# Shaping a nanobody against Succinimonas thioredoxin

A tryptophan, with its broad indole ring, stood at the edge of the binding site on this thioredoxin from Succinimonas, just ahead of the Cys-Gly-Pro-Cys motif that thioredoxins use to exchange disulfides. The binder was a nanobody of 121 residues, numbered sequentially along its chain rather than by an antibody scheme. All structures and outcomes here were model predictions, and experiments might show different effects on binding.

Target sequence: MSEVIEIDDSVFDEKVFQNKKPVLVDFYAKWCGPCRMLAPVIAEVAGETQDMDFCSVDIEKAPALAAKFGIRNIPTLLLFNGNDLVARQTGALAKPQLKEFINQAL

Starting nanobody: QVQLVESGGGLVQAGGSLRLSCAASGFTSNIPLMRWYRQAPGKEREWVAAIRVSDDATYYADSVKGRFTISRDNAKNTVYLQMNSLKPEDTAVYYCNVVKLESPVMMTFYWGQGTQVTVSA

The predicted pose of the binder on its target:
């Protein structure tokens, strides 16, 4: 059973690039209404999904990381297999769409 | 076309004052938050101040509290940063940032090109 782990620049390589599982990364900000709509959906999917890890990045705490991936909209979901960015999605998603999105790495 | 134009930067002696302006154009509505950031040479960009459009609530980084005041003009979509008691440590390029609710599910942030503030000892 996975849980969503908040990460920043200091652990991104370890938690995402060096991870042997696929990783979903949610770029968000605390003031972002759509981000707050998405967070419980991600948490629910994480609780059901053991074959991947789920991370979140607060773009206000990690601005360099947001810049590295060209984050201009929030929420933005990035899907990684190691160093390979498999897919990218902007905007909040309902559960069926989120499950379809993460399936691209499985 | 969304545009942000900062102005009011310049050279000032320590203890002096400057007022920055940021004119936002190309927006129709749905701007919940307007902010100022700065980036000193060799440093990461840091947040300075924010104003929430719905109620004009203001927020400041600890390093500028009591010296800087953020405000806005509702009629002009303009945000201001009044900077008093300036210190050499305030030397940076100052950036305006606007957050827009682009759709019910997505927010977008826009940046200006910046205005230089230099505070001499």
């Amino acid at each position: 059973m996975s849980e969503v782990i908040e990460i920043d620049d200091s652990v991104f390589d370890e938690k995402v690039f060096q991870n042997k599982k696929p990783v979903l990364v949610d770029f968000y900000a605390k003031w972002c209404g759509p981000c707050r709509m998405l967070a419980p959906v991600i948490a629910e999917v994480a609780g059901e999904t053991q074959d991947m890890d789920f991370c979140s990045v607060d773009i206000e705490k990690a601005p360099a990381l947001a810049a590295k991936f060209g984050i201009r909209n929030i929420p933005t979901l990035l899907l990684f297999n190691g160093n390979d960015l498999v897919a990218r999605q902007t905007g909040a998603l309902a559960k069926p769409q989120l499950k379809e999105f993460i399936n691209q790495a499985l | 076309q969304v545009q942000l134009v900062e102005s009011g930067g310049g050279l000032v002696q320590a203890g002096g004052s400057l007022r920055l302006s940021c004119a936002a154009s190309g927006f129709t509505s749905n701007i919940p938050l307007m902010r100022w950031y700065r980036q000193a040479p060799g440093k990461e960009r840091e947040w300075v101040a924010a104003i929430r459009v719905s109620d004009d609530a203001t927020y400041y980084a600890d390093s500028v509290k009591g010296r800087f005041t953020i405000s806005r003009d509702n009629a002009k979509n303009t945000v201001y940063l009044q900077m008093n008691s300036l210190k050499p440590e305030d030397t940076a390029v100052y950036y305006c940032n606007v957050v827009k609710l682009e759709s019910p599910v997505m927010m977008t942030f826009y940046w200006g090109q910046g205005t230089q503030v230099t505070v001499s000892a």

That tryptophan was the target's Trp31, and the nanobody met it with Leu33 from CDR1 and Val99 from CDR3. Also in CDR1, Arg35 formed a salt bridge with the target's Glu60. The remaining contacts came from CDR3: Leu101 rested on the target's Pro34, and the stretch from Val105 to Phe109 ran along its loops, making backbone hydrogen bonds with Ala92, Ile74 and Arg72.

Each candidate carried several replacements in the nanobody and was compared with the incumbent, the best design up to that point.

## Ser29Phe, Met107Phe and Phe109Leu

This candidate underperformed the starting design in silico by a wide margin, and the model could not place it reliably. Met107 had lain against the target's Trp31, Cys32 and Pro34, and Phe109 against its Ile59, Arg72 and Ile74, while Ser29 in CDR1 had no lasting contact. Leucine may have covered less surface than the ring at 109, but the three effects could not be separated.

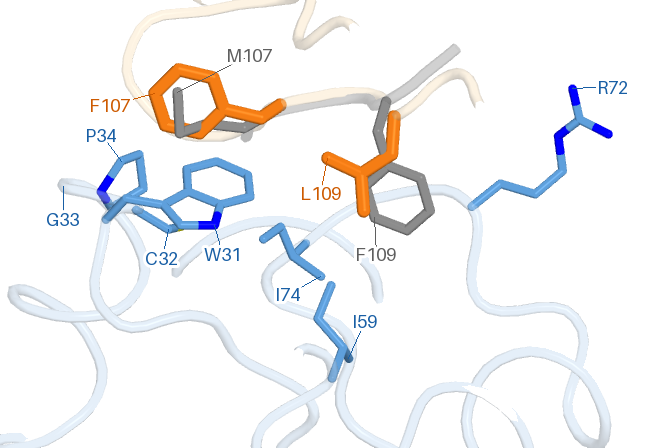
Met107Phe and Phe109Leu near the target's Trp31, Pro34, Ile59 and Ile74, with old side chains gray, new ones orange and target residues blue. These views use one predicted model apiece and draw its polar contacts as dashes; the description keeps to bonds found in a majority of the models.

## Ser54Ala and Met107Ile

The calculation strongly disfavored this pair and gave it no dependable binding mode. Ser54, in CDR2, had made no regular contact with the target. Isoleucine kept position 107 hydrophobic but exchanged a flexible chain for a shorter, branched one, which may have fitted poorly in these surroundings.

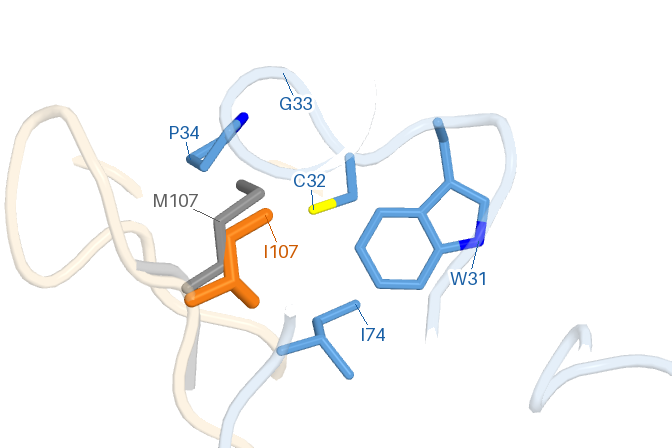
Met107Ile beside the target's Trp31, Cys32, Pro34 and Ile74.

## Leu33Gly, Pro104Ser and Met106Tyr

Together these replacements underperformed badly in silico, leaving the complex uncertain. Leu33 had leaned on the target's Trp31, Pro104 had grazed its Pro34 and Met37, and Met106 had rested on its Asn73. Gaining a glycine and losing a proline both free the backbone, so looser loops were one possible cause.

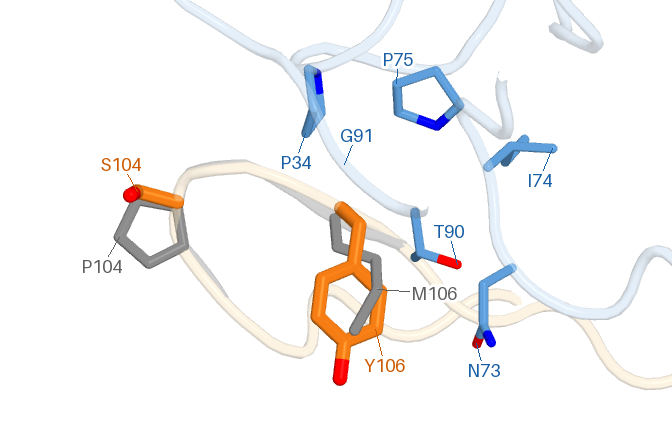
Met106Tyr and Pro104Ser with the target's Pro34, Asn73, Pro75 and Thr90.

## Leu33Val, Met106Gln and Met107Phe

This trio was also heavily disfavored by the calculation, with no trustworthy placement. It shortened a side chain facing the target's Trp31, made the one against Asn73 more polar, and put a rigid ring at 107. Any of these could have disturbed the fit.

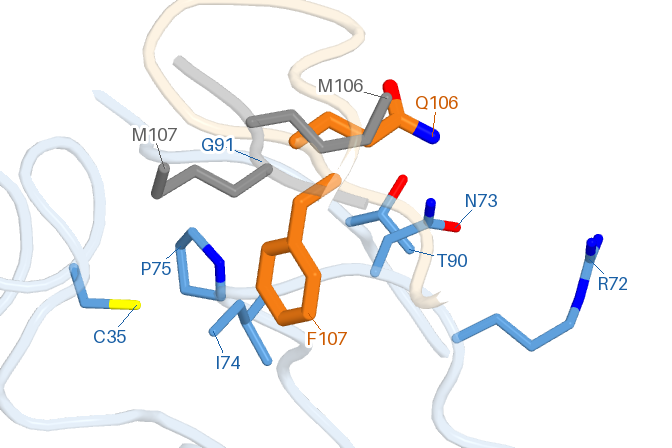
Met107Phe and Met106Gln, superimposed on the earlier design's pose, near the target's Asn73, Ile74 and Pro75.

## Pro32Lys and Met107Ile

With these two replacements, the candidate underperformed the incumbent severely in silico and could not be positioned with confidence. The nanobody's Pro32 had no persistent target contact, although it may have shaped CDR1. Isoleucine at 107 had now fared poorly with two different partners, both in designs that retained Leu33.

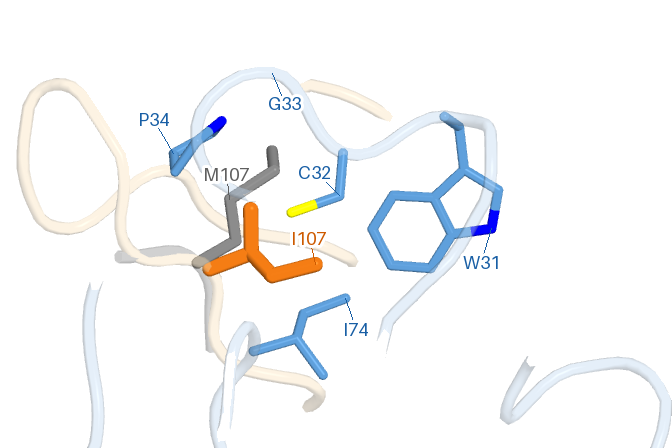
Met107Ile, overlaid on the earlier design's pose, beside the target's Trp31, Pro34 and Ile74.

## Leu33Val, Thr108Phe and Phe109Tyr

The calculation disfavored this combination by a large margin and settled on no clear arrangement. Phenylalanine could not make the side-chain hydrogen bonds available to Thr108, which had bonded to the target's Asn73. Tyrosine added a hydroxyl to a ring lying against the target's isoleucines, while valine shortened the reach toward its Trp31.

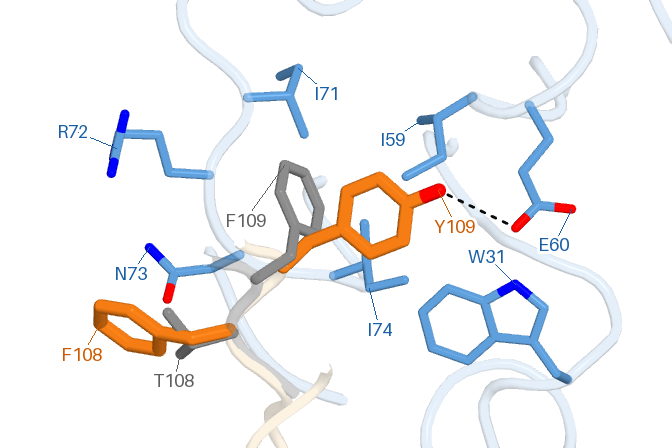
Phe109Tyr and Thr108Phe among the target's Ile59, Arg72, Asn73 and Ile74.

## Pro32Lys, Leu33Glu and Met107Ile

This candidate greatly outperformed the starting design in silico and became the incumbent, carrying all three replacements forward. Ile107 packed against the target's Trp31, Pro34 and Ile74 and kept the backbone hydrogen bond to Ile74, while Met106 gained contact with the target's Thr90.

The earlier candidate with only Pro32Lys and Met107Ile had fared very poorly, so Leu33Glu made the difference in this background. Yet Glu33 gave up leucine's contact with Trp31, and neither it nor Lys32 touched the target consistently. The contacts did not explain the gain, which may have come indirectly through loop shape.

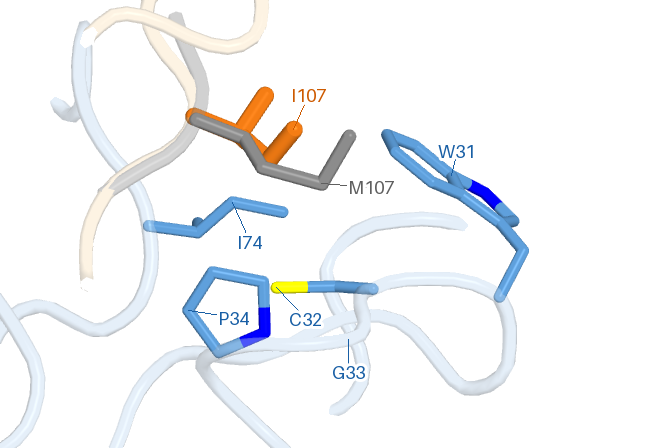
Met107Ile with the target's Trp31, Cys32, Pro34 and Ile74.

## Arg35Leu, Val105Ala and Phe109His

Against the new incumbent, these replacements underperformed sharply in silico and yielded no credible complex. The nanobody's Arg35 had only brushed the target's Trp31 and Glu60 in that incumbent, but leucine ruled out any charge pairing. Alanine offered less to the target's Ala92 than valine had, and histidine brought polarity to a ring packed against Trp31, Ile59, Arg72 and Ile74.

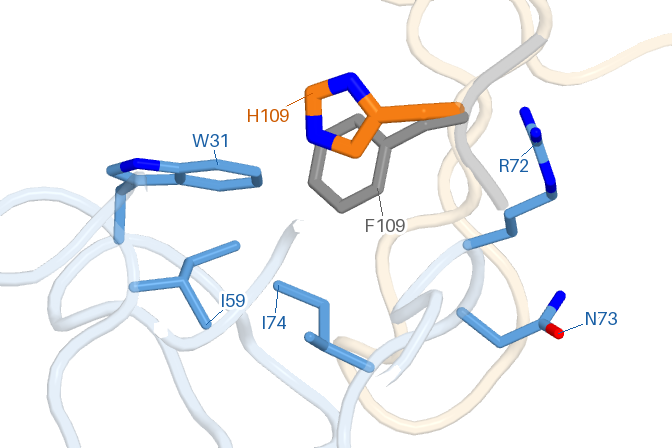
Phe109His, superimposed on the earlier design's pose, near the target's Trp31, Ile59 and Ile74.

## Arg35Asn and Phe109Ile

This pair was strongly disfavored by the calculation, and its position on the target remained unresolved. Asparagine removed the positive charge near the target's Glu60. Isoleucine kept position 109 nonpolar but lacked a flat aromatic face, a hint that shape mattered there too.

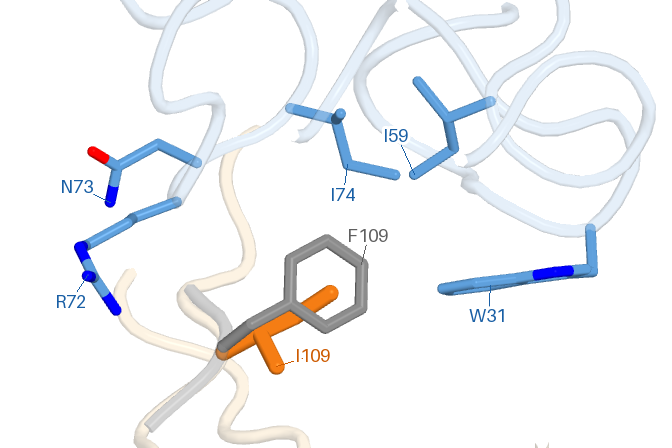
Phe109Ile, overlaid on the earlier design's pose, near the target's Ile59, Arg72 and Ile74.

## Val99Thr, Pro104Leu and Ile107Val

The candidate underperformed in silico by a large margin, although its interface remained interpretable. Thr99 still met the target's Trp31, and Leu104 skimmed its Pro34. Val107 kept the backbone bond to the target's Ile74 but no longer packed against it.

Elsewhere, Leu101 lost the target's Pro34 and Phe109 lost its Trp31. The nanobody's Arg35 gained packing on Trp31, and its Tyr37 gained packing and a hydrogen bond with Glu60. Those additions apparently did not offset a looser CDR3 fit.

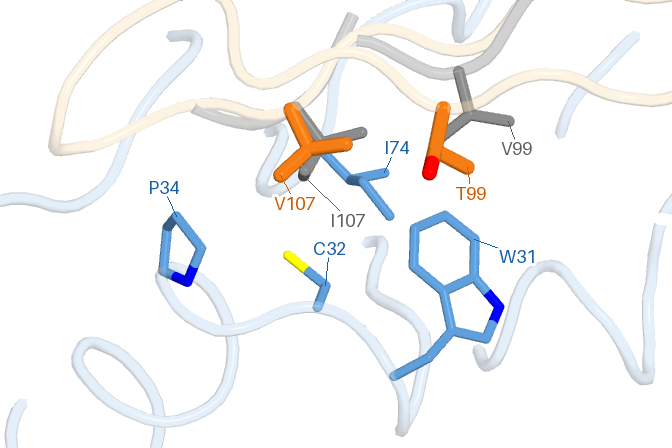
Ile107Val and Val99Thr beside the target's Trp31, Pro34 and Ile74.

## Pro104Ser and Ile107Val

The calculation disfavored this pair, plainly but not drastically. Ser104 touched the target's Pro34 and Met37 as lightly as proline had. Val107 kept its backbone bond and packed on the target's Trp31, Cys32 and Ile74, but lost Pro34. Val105 gained the target's Gly91, while Met106 lost both Thr90 and Gly91. In both candidates containing it, valine seemed too small to span everything Ile107 had reached.

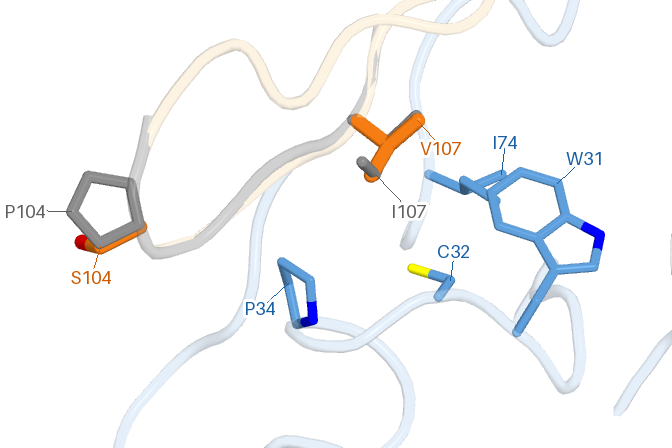
Ile107Val and Pro104Ser with the target's Trp31, Cys32, Pro34 and Ile74.

## Thr108Trp and Phe109Asp

These neighboring replacements underperformed the incumbent heavily in silico, without a reliable binding geometry. A bulky indole displaced the small threonine that had bonded to the target's Asn73. Aspartate put a negative charge where a ring had covered nonpolar surface, probably a costly place to shed water.

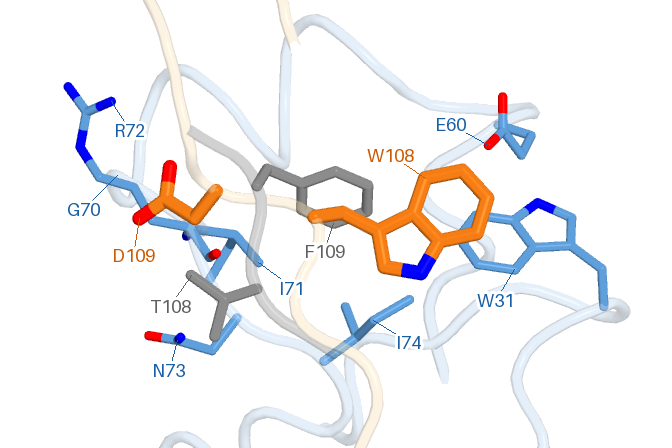
Thr108Trp and Phe109Asp, superimposed on the earlier design's pose, near the target's Trp31, Arg72, Asn73 and Ile74.

## Pro104Ile and Thr108Glu

The calculation strongly disfavored this candidate and could not seat it convincingly. Pro104 had contributed little direct contact, but its ring may have helped hold the CDR3 turn. Glutamate, longer than threonine and charged, may have been unable to reproduce the hydrogen bond to the target's Asn73.

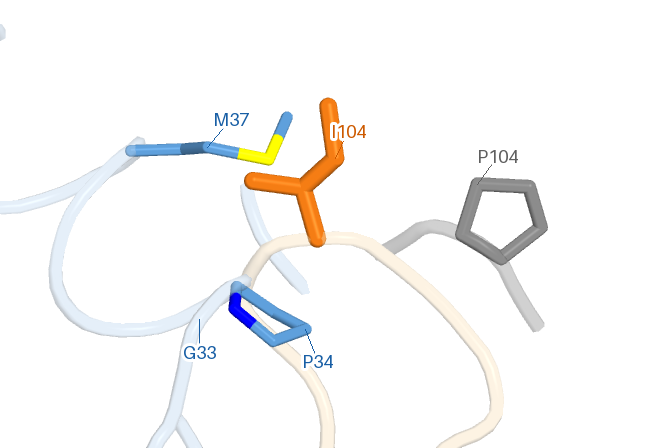
Pro104Ile, overlaid on the earlier design's pose, near the target's Gly33, Pro34 and Met37.

## Leu101Phe, Pro104Gly and Ile107Arg

A large underperformance in silico followed these replacements, along with an ill-defined complex. Arginine brought a charge to the position between the target's Trp31, Pro34 and Ile74, a plausible mismatch. Phenylalanine also enlarged the side chain that had rested on Pro34, and glycine relaxed the turn.

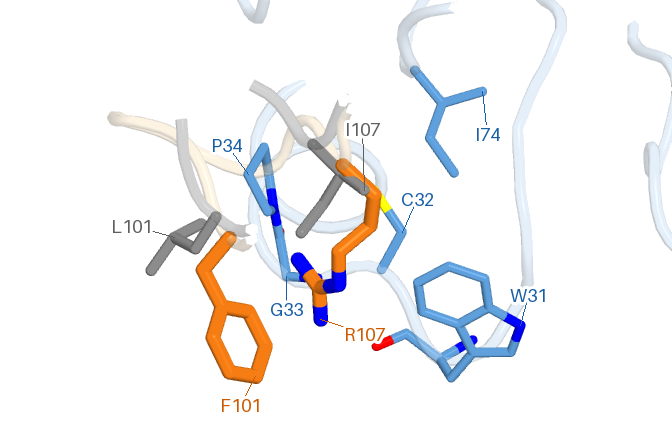
Ile107Arg and Leu101Phe, superimposed on the earlier design's pose, beside the target's Trp31, Pro34 and Ile74.

## Ile107Asn and Phe109Tyr

This pair was disfavored by the calculation by a wide margin, and no dependable placement emerged. Both replacements added polar groups to side chains that had packed against the target's Trp31 and Ile74. Burying an amide or hydroxyl without a partner costs energy, which may have happened here.

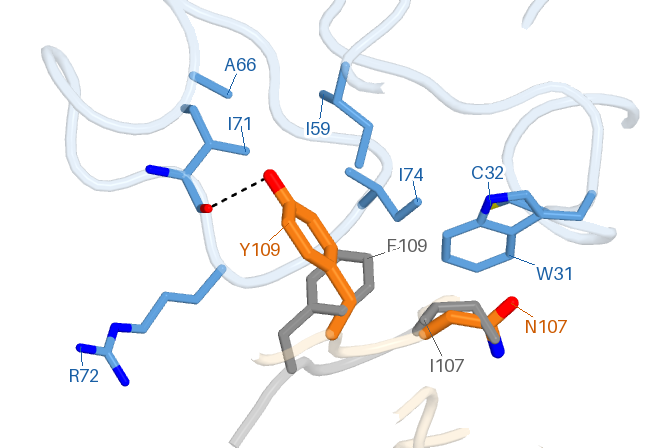
Phe109Tyr and Ile107Asn among the target's Trp31, Ile59, Arg72 and Ile74.

## Leu101His, Ile107Leu and Thr108Pro

The candidate underperformed markedly in silico, its orientation left in doubt. Histidine made the contact with the target's Pro34 more polar, and leucine moved the branch point at 107. Proline removed both the hydroxyl and the backbone NH at 108, and may have distorted the stretch that bonded to the target's Arg72 and Ile74.

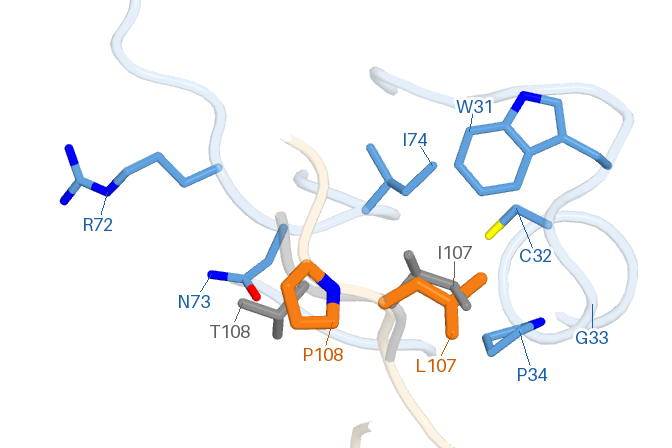
Ile107Leu and Thr108Pro near the target's Trp31, Pro34, Asn73 and Ile74.

## Val105Ile and Ile107Phe

The calculation clearly favored this pair, and both replacements passed into the new incumbent. Ile105 kept the backbone bond and packing with the target's Ala92 and extended onto Gly91. Phe107 lay against the target's Trp31, Cys32 and Pro34, giving up packing on Ile74 but keeping the backbone bond to it. The nanobody's Lys32 now reached Trp31, while Met106 lost the target's Thr90 and Gly91.

Larger nonpolar side chains may have filled the site better, though neither could be credited alone. Phenylalanine at 107 had appeared earlier in two heavily disfavored candidates, so its value seemed to depend on the residues around it.

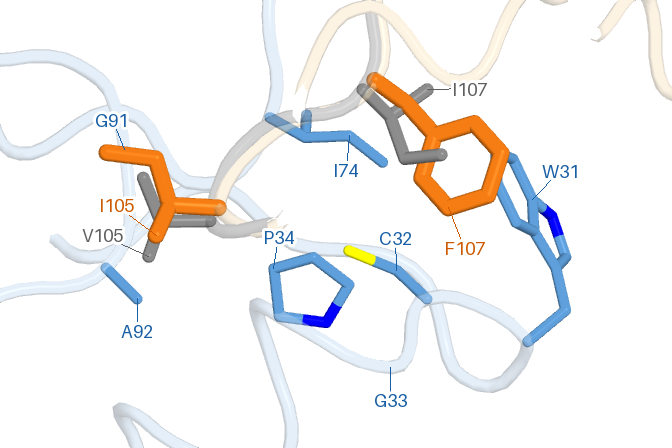
Ile107Phe and Val105Ile with the target's Trp31, Cys32, Pro34, Gly91 and Ala92.

## Pro104Gln, Ile105Thr and Phe107Thr

These replacements underperformed that incumbent severely in silico, and the model found no convincing complex. The smaller, more polar threonines probably weakened the packing on the target's Gly91 and Ala92 and around its Trp31. Glutamine also removed the backbone restraint of a proline that had just grazed the target's Pro34.

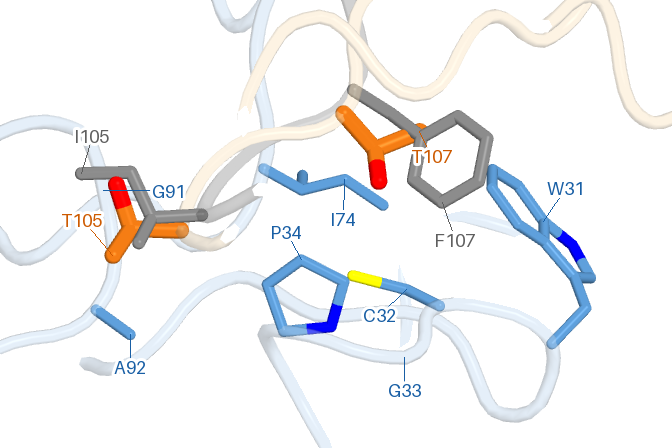
Phe107Thr and Ile105Thr near the target's Trp31, Pro34, Gly91 and Ala92.

## What this target wanted from a binder

The best design carried Pro32Lys, Leu33Glu, Val105Ile and Met107Phe relative to the start. It far outperformed the starting nanobody in silico, and its interface was predicted with confidence.

Final nanobody: QVQLVESGGGLVQAGGSLRLSCAASGFTSNIKEMRWYRQAPGKEREWVAAIRVSDDATYYADSVKGRFTISRDNAKNTVYLQMNSLKPEDTAVYYCNVVKLESPIMFTFYWGQGTQVTVSA

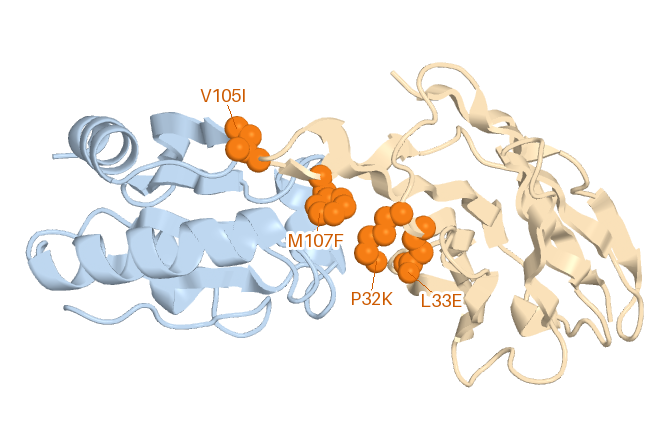
The final complex, with the target pale blue, the nanobody pale orange and the side chains that differ from the start as orange spheres.

The predictions favored a CDR3 whose residues 105, 107 and 109 made backbone hydrogen bonds with the target's Ala92, Ile74 and Arg72, each carrying a substantial nonpolar side chain. Isoleucine at 105 covered the target's Gly91 and Ala92, phenylalanine at 107 covered Trp31, Cys32 and Pro34, and phenylalanine at 109 covered Trp31, Ile59, Arg72 and Ile74. Between them, Met106 packed against the target's Asn73 and the small, polar Thr108 hydrogen-bonded to it.

Around this core, the favored design placed Val99 and Lys32 against the target's Trp31 and paired Arg35 with its Glu60. It also held glutamate at 33, the only replacement whose benefit was isolated, though in just one background and without a steady target contact.

The calculations argued against small, polar or charged side chains at 105, 107 and 109, and every candidate that altered Arg35, Pro104, Thr108 or Phe109 underperformed. Because those replacements always came with others, the predictions favored keeping these residues without showing that each was indispensable.